Side-chain changes in a minibinder against an NTF2 domain-containing protein

The target is an NTF2 domain-containing protein from Aphidomorpha.

Target sequence: MNDNLENEELTVLKFVQDFFNSYDKNRHILHTLFPEDGTFVVLGNRMVGHSSIQQAMLTMATTTHQLFSIDINSLDMRMPEKVSMYQVLCAGDVEFGSDAQIHGFTATLLVYFQRPNVLNVVSFDERCQWPKLS

Starting binder sequence: RIYIYLSEKAIDKLIDHADEFFTPEEAEEFKEYLRNLKNKKAKRFLRKEPRKYGDGVRELFASLNIVV

Predicted structure:
Amino acid sequence: MNDNLENEELTVLKFVQDFFNSYDKNRHILHTLFPEDGTFVVLGNRMVGHSSIQQAMLTMATTTHQLFSIDINSLDMRMPEKVSMYQVLCAGDVEFGSDAQIHGFTATLLVYFQRPNVLNVVSFDERCQWPKLS
Amino acid sequence: RIYIYLSEKAIDKLIDHADEFFTPEEAEEFKEYLRNLKNKKAKRFLRKEPRKYGDGVRELFASLNIVV
């Protein structure tokens, strides 16, 4: 078994889960999970950098995400020896505000991983859909 | 990669809705696979398993907004 590769991927999995938990429950500091030039896109609205991301998170409706699936793929890029990049595709449901209306969402994250344990989100892009009738 | 990670809630929803997209025999086989997956520490859903069950898996996953 390639335990080191498996452990790194599981670390990325945990980080992504924690990212969404912070998005929902600690949004005022979510920007700290991005580098200074990181990008955050939600419903086509693009924010770049810590100040822009922080302001967007403070003015957006509250959210509750339910992650259903997470697809983690390492990227074949030229990187420094201890650095890996991951493209992570997420899907699930999200509820905005207090109106209790649930939307399907997909999100793509570009995750920077510097061994042994430094991770950040280089870019995040989230799309939502109208709720399906039951 | 040949798998994705599913949450426990996603697995429960798939089990609850499987009968809507498969024959009874196919649905029970797929549910048993999912029950076994639910018990694992890392819930790795193998992409090749959907090919066994044809378009039913793709339709079920799409209906629940689970990307494969």

All structures and shifts in binding described here are computed predictions, not measurements.

Would Tyr5Arg make the binder better?

Prediction: Probably not; it looks worse than the reference, meaning the best design so far, here the starting one. In the binder's first strand, Tyr5 lies against the target's Glu9, Leu10, Leu13, Ile70 and Ile72, hydrogen-bonds to Glu9 and pairs its backbone with that of Ile70. The arginine variant cannot be placed reliably on the target, perhaps because a charge is ill suited to this largely hydrophobic patch.

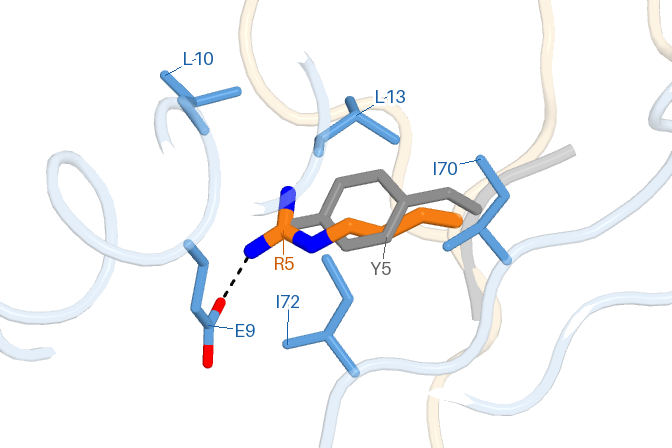
Tyr5Arg, with the old side chain in gray, the new one in orange, and the target's Glu9, Leu10, Leu13, Ile70 and Ile72 in blue. Each close-up shows one of several predicted models, with close polar atoms joined by dashes; the text counts only contacts that most of the models share.

Would you keep the Ala10Gly variant or drop it?

Prediction: Keep it; modelled binding improves greatly, and this becomes the reference. Ala10, in the binder's first helix, rests on the target's Phe68, whereas glycine only grazes Phe68 and Leu67. The binder's Ile66 also switches from target Phe68 to Ser69. Removing the methyl group may let the binder settle more comfortably, though the contacts hardly explain so large a gain.

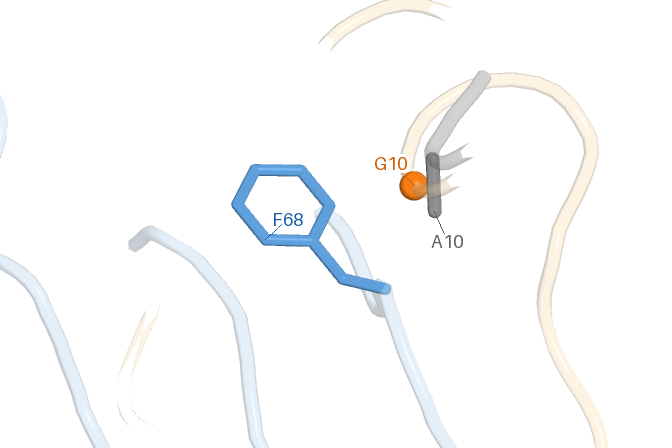
Ala10Gly beside the target's Phe68.

Is binding increased, decreased or unchanged by Asn65Leu?

Prediction: Decreased, by a wide margin. In the reference, the binder's loop residue Asn65 touches the target's Thr106 and hydrogen-bonds to its Gln129. Leucine is similar in size but cannot make that bond, which may be part of the problem. The variant has no dependable bound structure in which to check this.

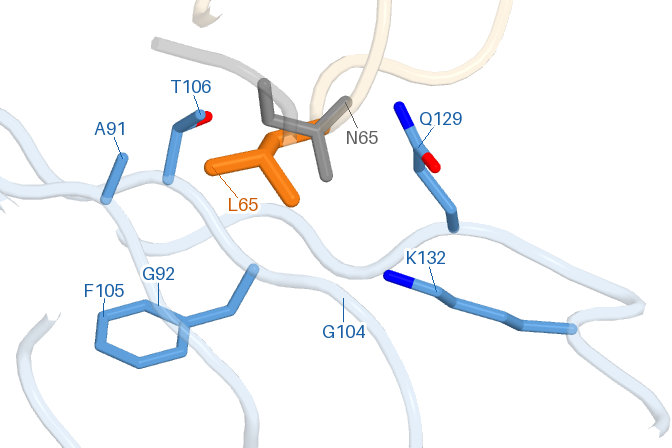
Asn65Leu among target residues including Gly104, Thr106 and Gln129.

Does Tyr3Ser raise binding?

Prediction: It doesn't; it is expected to lower it. Tyr3, in the binder's first strand, leans on the target's Glu9 and hydrogen-bonds to it. Serine only brushes target Asp71, and the binder's Tyr5 loses its packing against target Ile70. Serine still has a hydroxyl, but apparently on too short a side chain to reach the glutamate.

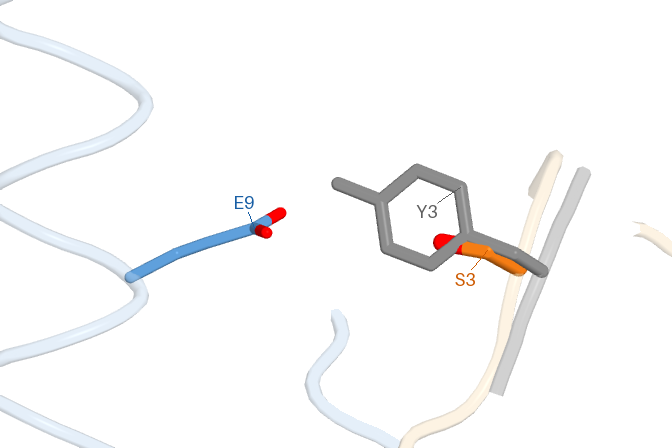
Tyr3Ser with the target's Glu9.

Would Ser7Thr make for a better binder?

Prediction: Probably, yes, and it joins Ala10Gly in the reference. In the loop after the binder's first strand, Ser7 hydrogen-bonds to the backbone of target Leu67, touches target Phe68 and pairs with it backbone to backbone. Threonine preserves all this, adding a hydrogen bond to the Phe68 backbone and packing against Leu67. Its extra methyl group plausibly fills a little space while steadying the hydroxyl.

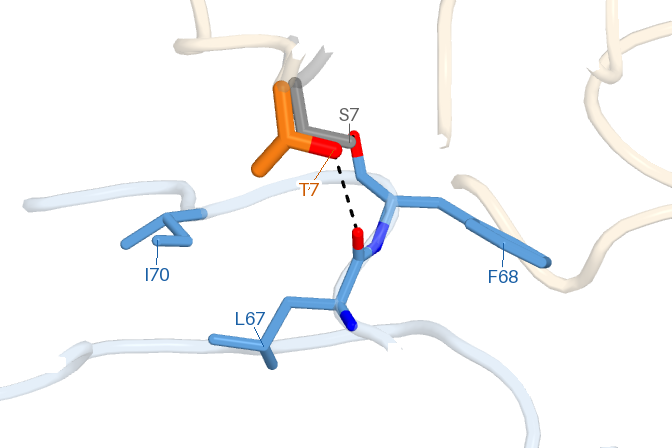
Ser7Thr next to the target's Leu67, Phe68 and Ile70.

Should the Phe22Leu variant be kept or dropped?

Prediction: Keep it; computed binding improves, making this the new reference. Neither side chain at this binder loop position has a lasting contact with the target. Elsewhere, the binder's Val67 gains a hydrophobic contact with target Leu89. The benefit is presumably indirect, perhaps through an adjustment in the binder's own packing.

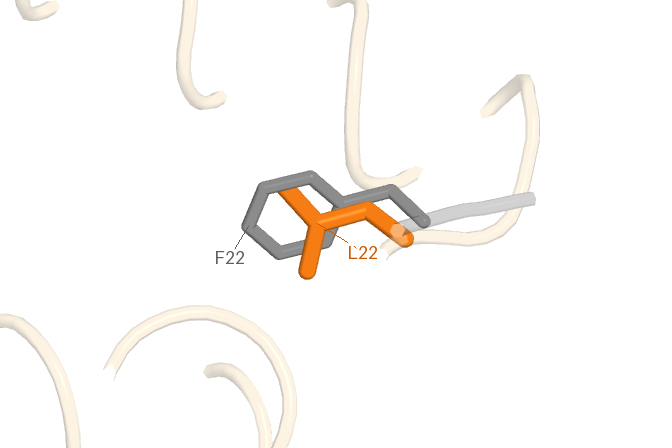
Phe22Leu, with no target residue near enough to be drawn.

How would you classify binding after Arg44Tyr: increased, decreased or unchanged?

Prediction: Decreased. Arg44, in the binder's second strand, forms a salt bridge with the target's Glu6. Uncharged tyrosine gives that up for a glancing contact with target Leu10. Although the binder's Ile4 picks up target Ser69, its Tyr3 and Tyr5 stop packing against target Glu9, and Tyr5 loses its hydrogen bond there. The cost thus seems to spread beyond the salt bridge.

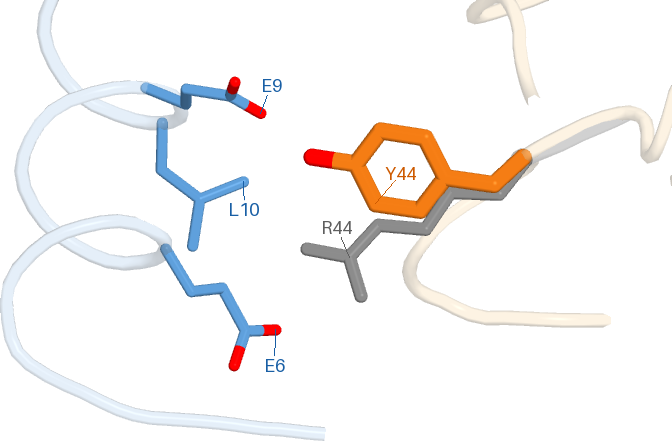
Arg44Tyr with the target's Glu6, Glu9 and Leu10.

Does Tyr3Ile strengthen binding?

Prediction: It doesn't; modelled binding falls. Tyrosine's hydrogen bond and packing with target Glu9 give way to faint contacts with Glu9 and Asp71. The binder's Arg1 and Ile4 gain contacts with target Asn73 and Ser69 respectively, while its Val67 leaves target Leu89. Isoleucine generally suits strands, but that seems a poor substitute for tyrosine's reach and polar tip.

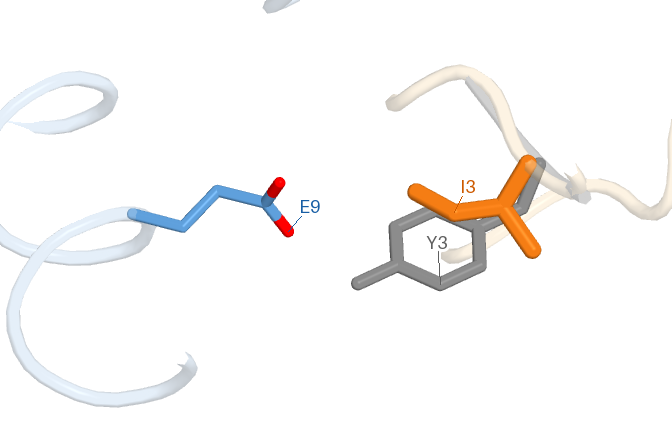
Tyr3Ile alongside the target's Glu9.

Would Tyr3Asn improve the binder?

Prediction: Probably not; it looks worse. Asparagine can form hydrogen bonds, yet it misses tyrosine's partner, target Glu9, and only skims Asp71. The binder's Arg1 also loses its salt bridge to Glu9, and its Val67 parts from target Leu89, though its Ile4 gains target Ser69. Polarity without length appears insufficient here.

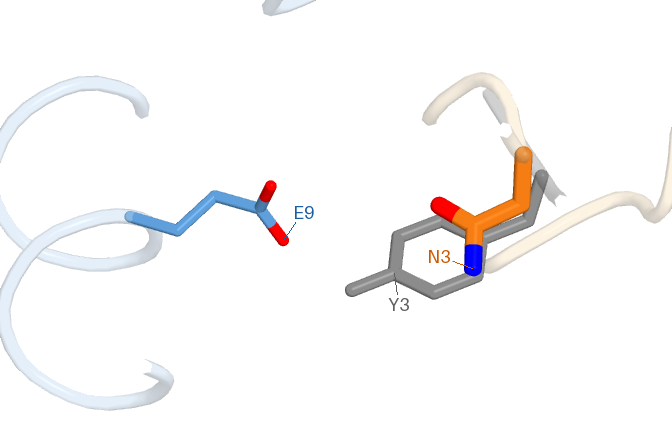
Tyr3Asn and the target's Glu9.

Would you keep Arg44Ile or drop it?

Prediction: Drop it; computed binding suffers badly. Isoleucine cannot replace the salt bridge to target Glu6 and finds no stable contact of its own. The binder shifts, its Lys48 gaining a salt bridge to target Asp71 and a hydrogen bond to target Asn73. Meanwhile its Tyr3 and Tyr5 lose their hydrogen bonds to target Glu9, and Tyr3 its packing there. This suggests that Arg44 helps hold the binder against the target's helix.

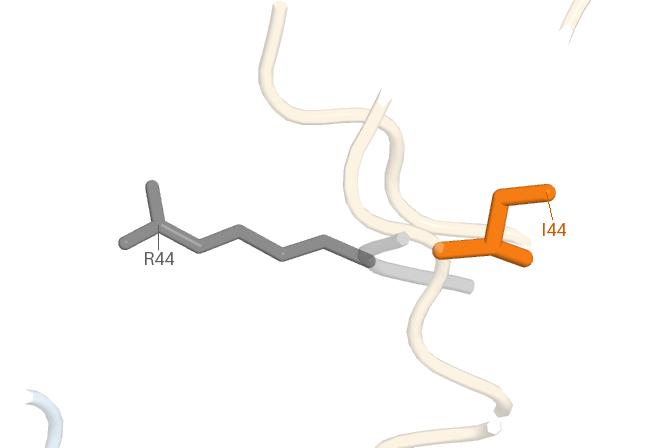
Arg44Ile, with the old binder overlaid on the new pose and no target residue close enough to draw.

Does Asn65Met leave binding increased, decreased or unchanged?

Prediction: Essentially unchanged, so the reference keeps asparagine. The binder's Asn65 now rests on target Thr106, without its earlier hydrogen bond to Gln129. Flexible methionine spreads across the target's Gly104, Phe105, Thr106 and Gln129, but covering more surface brings no evident advantage.

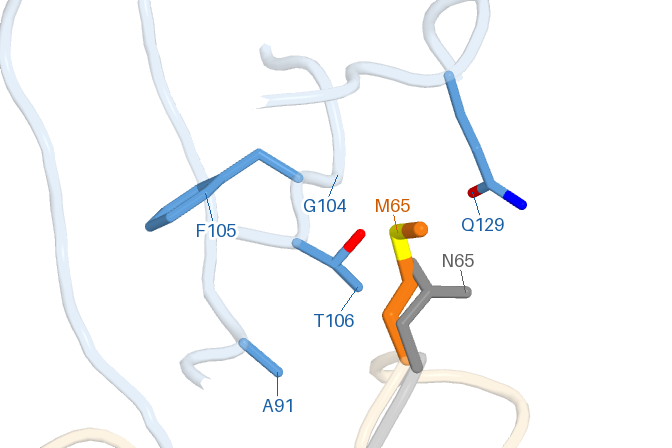
Asn65Met near the target's Ala91, Gly104, Phe105, Thr106 and Gln129.

Does Lys9Thr raise binding?

Prediction: It doesn't; expected binding is about flat, and the change is not carried forward. From the binder's first helix, both lysine and threonine lie against the target's Gln66 and Phe68. Lysine's length and charge therefore seem to matter little at this spot.

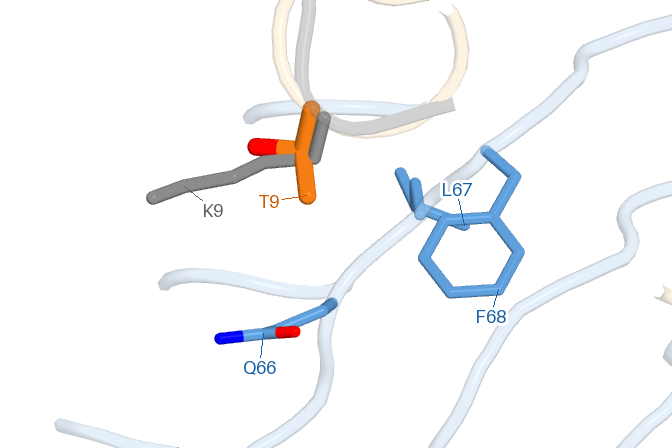
Lys9Thr beside the target's Gln66, Leu67 and Phe68.

Would Asn65Gln make the binder better?

Prediction: Probably not; it looks much the same, and the reference stands. Glutamine carries asparagine's amide one carbon further out, retaining target Thr106 and reaching Gly104 and Gln129 as well. As with methionine, the site seems to accept a longer, flexible side chain without rewarding it.

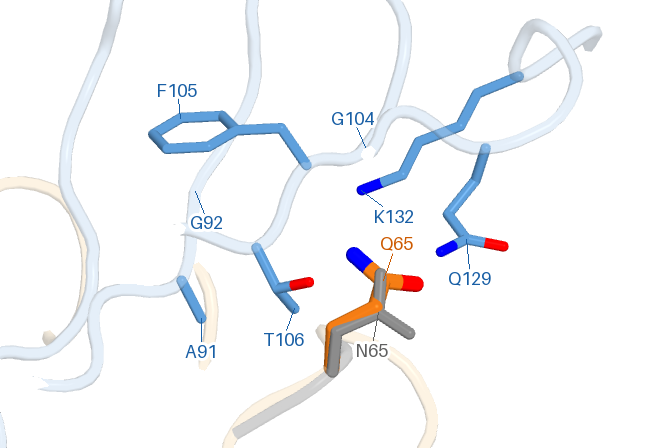
Asn65Gln with nearby target residues including Gly104, Thr106 and Gln129.

Is Tyr5Phe a variant to keep or to drop?

Prediction: Either way; modelled binding hardly shifts, and tyrosine stays. Phenylalanine lacks the hydroxyl that bonds to target Glu9, but retains the packing against the target's Glu9, Leu10, Leu13, Ile70 and Ile72 and the backbone bond to Ile70. Together with the arginine result, this points to the ring as the important part of the side chain.

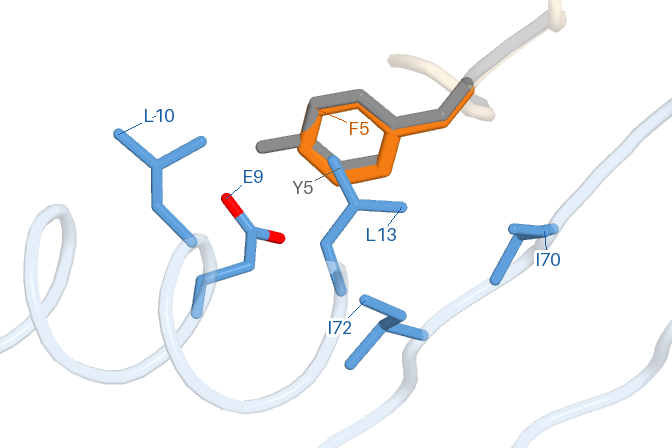
Tyr5Phe among the target's Glu9, Leu10, Leu13, Ile70 and Ile72.

Is binding increased, decreased or unchanged with Leu6Lys?

Prediction: Sharply decreased. Leu6, in the binder's first strand, sits against the target's Ser69, between binder residues that bond to the target's backbone. No trustworthy bound arrangement emerges with lysine, so the cause is uncertain. A charge here might be costly to bury, or might unsettle the strand.

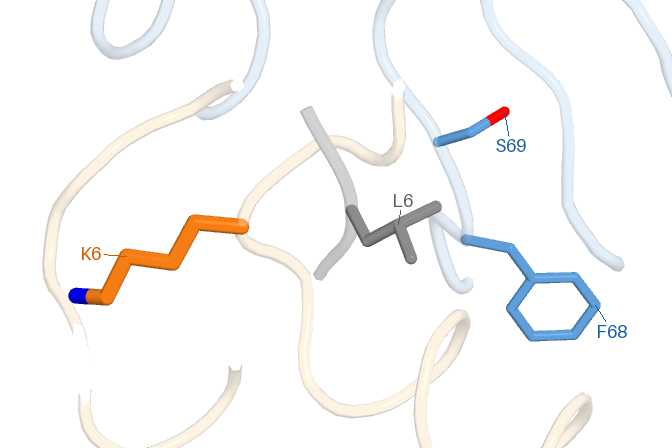
Leu6Lys laid onto the earlier design's pose, with the target's Phe68 and Ser69.

Does Asn65Phe increase binding?

Prediction: It doesn't; it lowers computed binding. The ring meets the target's Gly104 and Gln129 but gives up Thr106, which asparagine, methionine and glutamine all touch. A new salt bridge from binder Arg44 to target Glu9 does not rescue the variant. A rigid, bulky side chain may simply fit this site poorly.

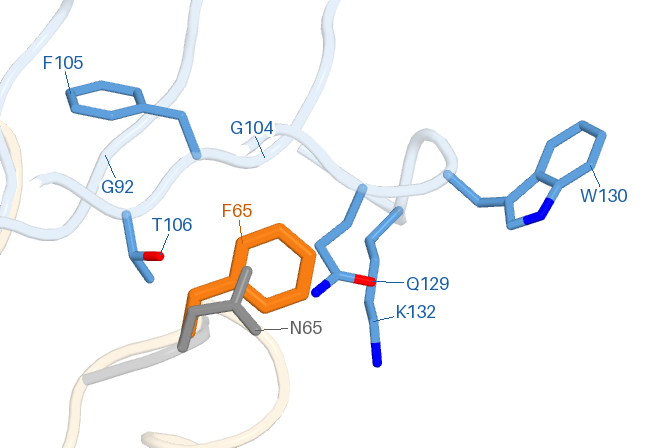
Asn65Phe amid target residues including Gly104, Thr106, Gln129 and Trp130.

Would Leu64Met give a better binder?

Prediction: Probably not; it looks about unchanged, so leucine remains. Leu64, in the binder's fourth helix, rests against the target's Phe68, and methionine does likewise. These similarly sized hydrophobic side chains appear to cover the ring about equally well.

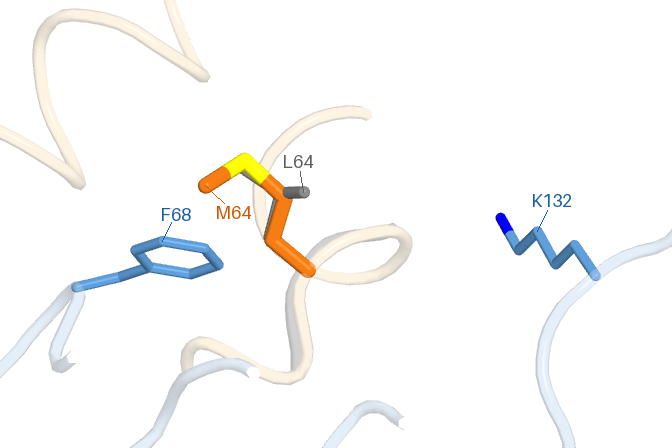
Leu64Met with the target's Phe68 and Lys132.

Would you keep the Thr7Trp variant or drop it?

Prediction: Drop it; expected binding suffers greatly. Tryptophan keeps the backbone pairing with target Phe68 and extends its packing beyond Leu67 and Phe68 to the target's Leu13, Gln17 and Ile70. However, threonine's side-chain hydrogen bonds to the target backbone vanish, and binder Val67 loses target Leu89. A small, well-placed hydroxyl seems worth far more here than added surface.

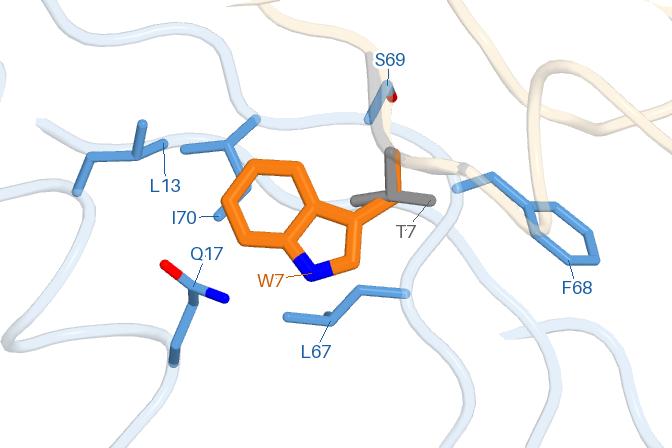
Thr7Trp beside the target's Leu13, Gln17, Leu67, Phe68, Ser69 and Ile70.

How would you classify binding after Ala42Phe: increased, decreased or unchanged?

Prediction: Roughly unchanged, and the reference retains alanine. Ala42, in a binder loop, scarcely reaches the target's Leu10, while phenylalanine settles against both Leu10 and Leu13. The chemistry is well matched, and the contacts do not explain why no gain follows.

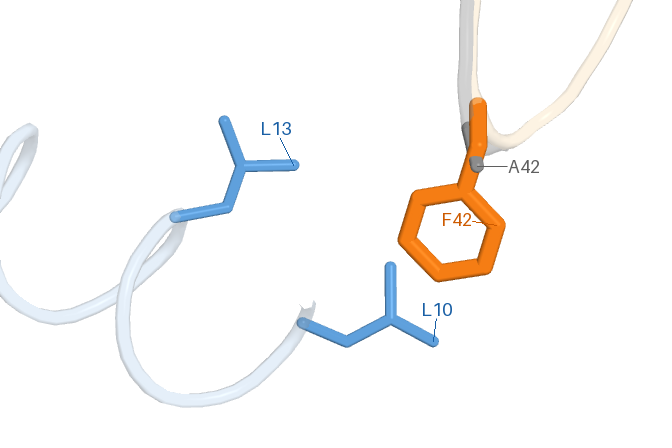
Ala42Phe next to the target's Leu10 and Leu13.

The best design overall carries Ser7Thr, Ala10Gly and Phe22Leu. It is predicted to bind far better than the starting design, and its interface is modelled with confidence.

Final binder sequence: RIYIYLTEKGIDKLIDHADEFLTPEEAEEFKEYLRNLKNKKAKRFLRKEPRKYGDGVRELFASLNIVV

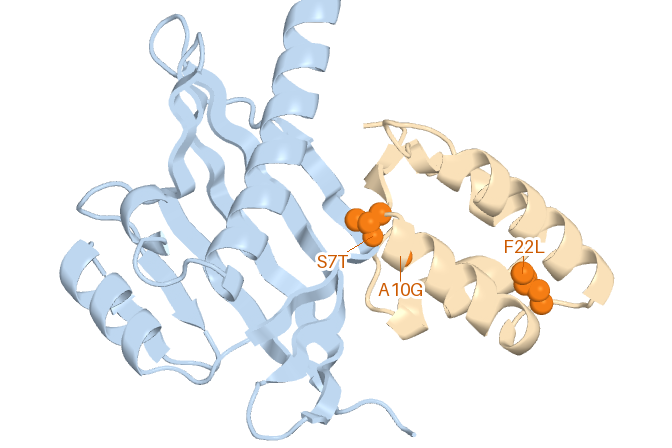
The whole final complex, with the target in pale blue, the binder in pale orange and the side chains that differ from the start as orange spheres.

Against this target, the predictions favor a binder whose first strand and following loop pair with the backbone of the target's Ile70 and Phe68. Along that stretch, binder position 3 does best with tyrosine, which reaches target Glu9. Position 5 takes an aromatic ring, with or without a hydroxyl, position 6 prefers leucine to lysine, and position 7 does best with threonine bonding to the target's backbone. Elsewhere in the binder, the predictions favor arginine at 44 opposite target Glu6, glycine at 10 beside target Phe68, and leucine at 22, away from the interface.

They argue against a positive charge at binder positions 5 and 6, shorter side chains at 3, tryptophan's bulk at 7, loss of the charge at 44, and leucine or phenylalanine at 65, where asparagine, glutamine and methionine are all acceptable. Binder positions 9, 42 and 64 tolerate the changes tried. Extra contact alone earns little in these models, particularly when it displaces hydrogen bonds to the target's backbone.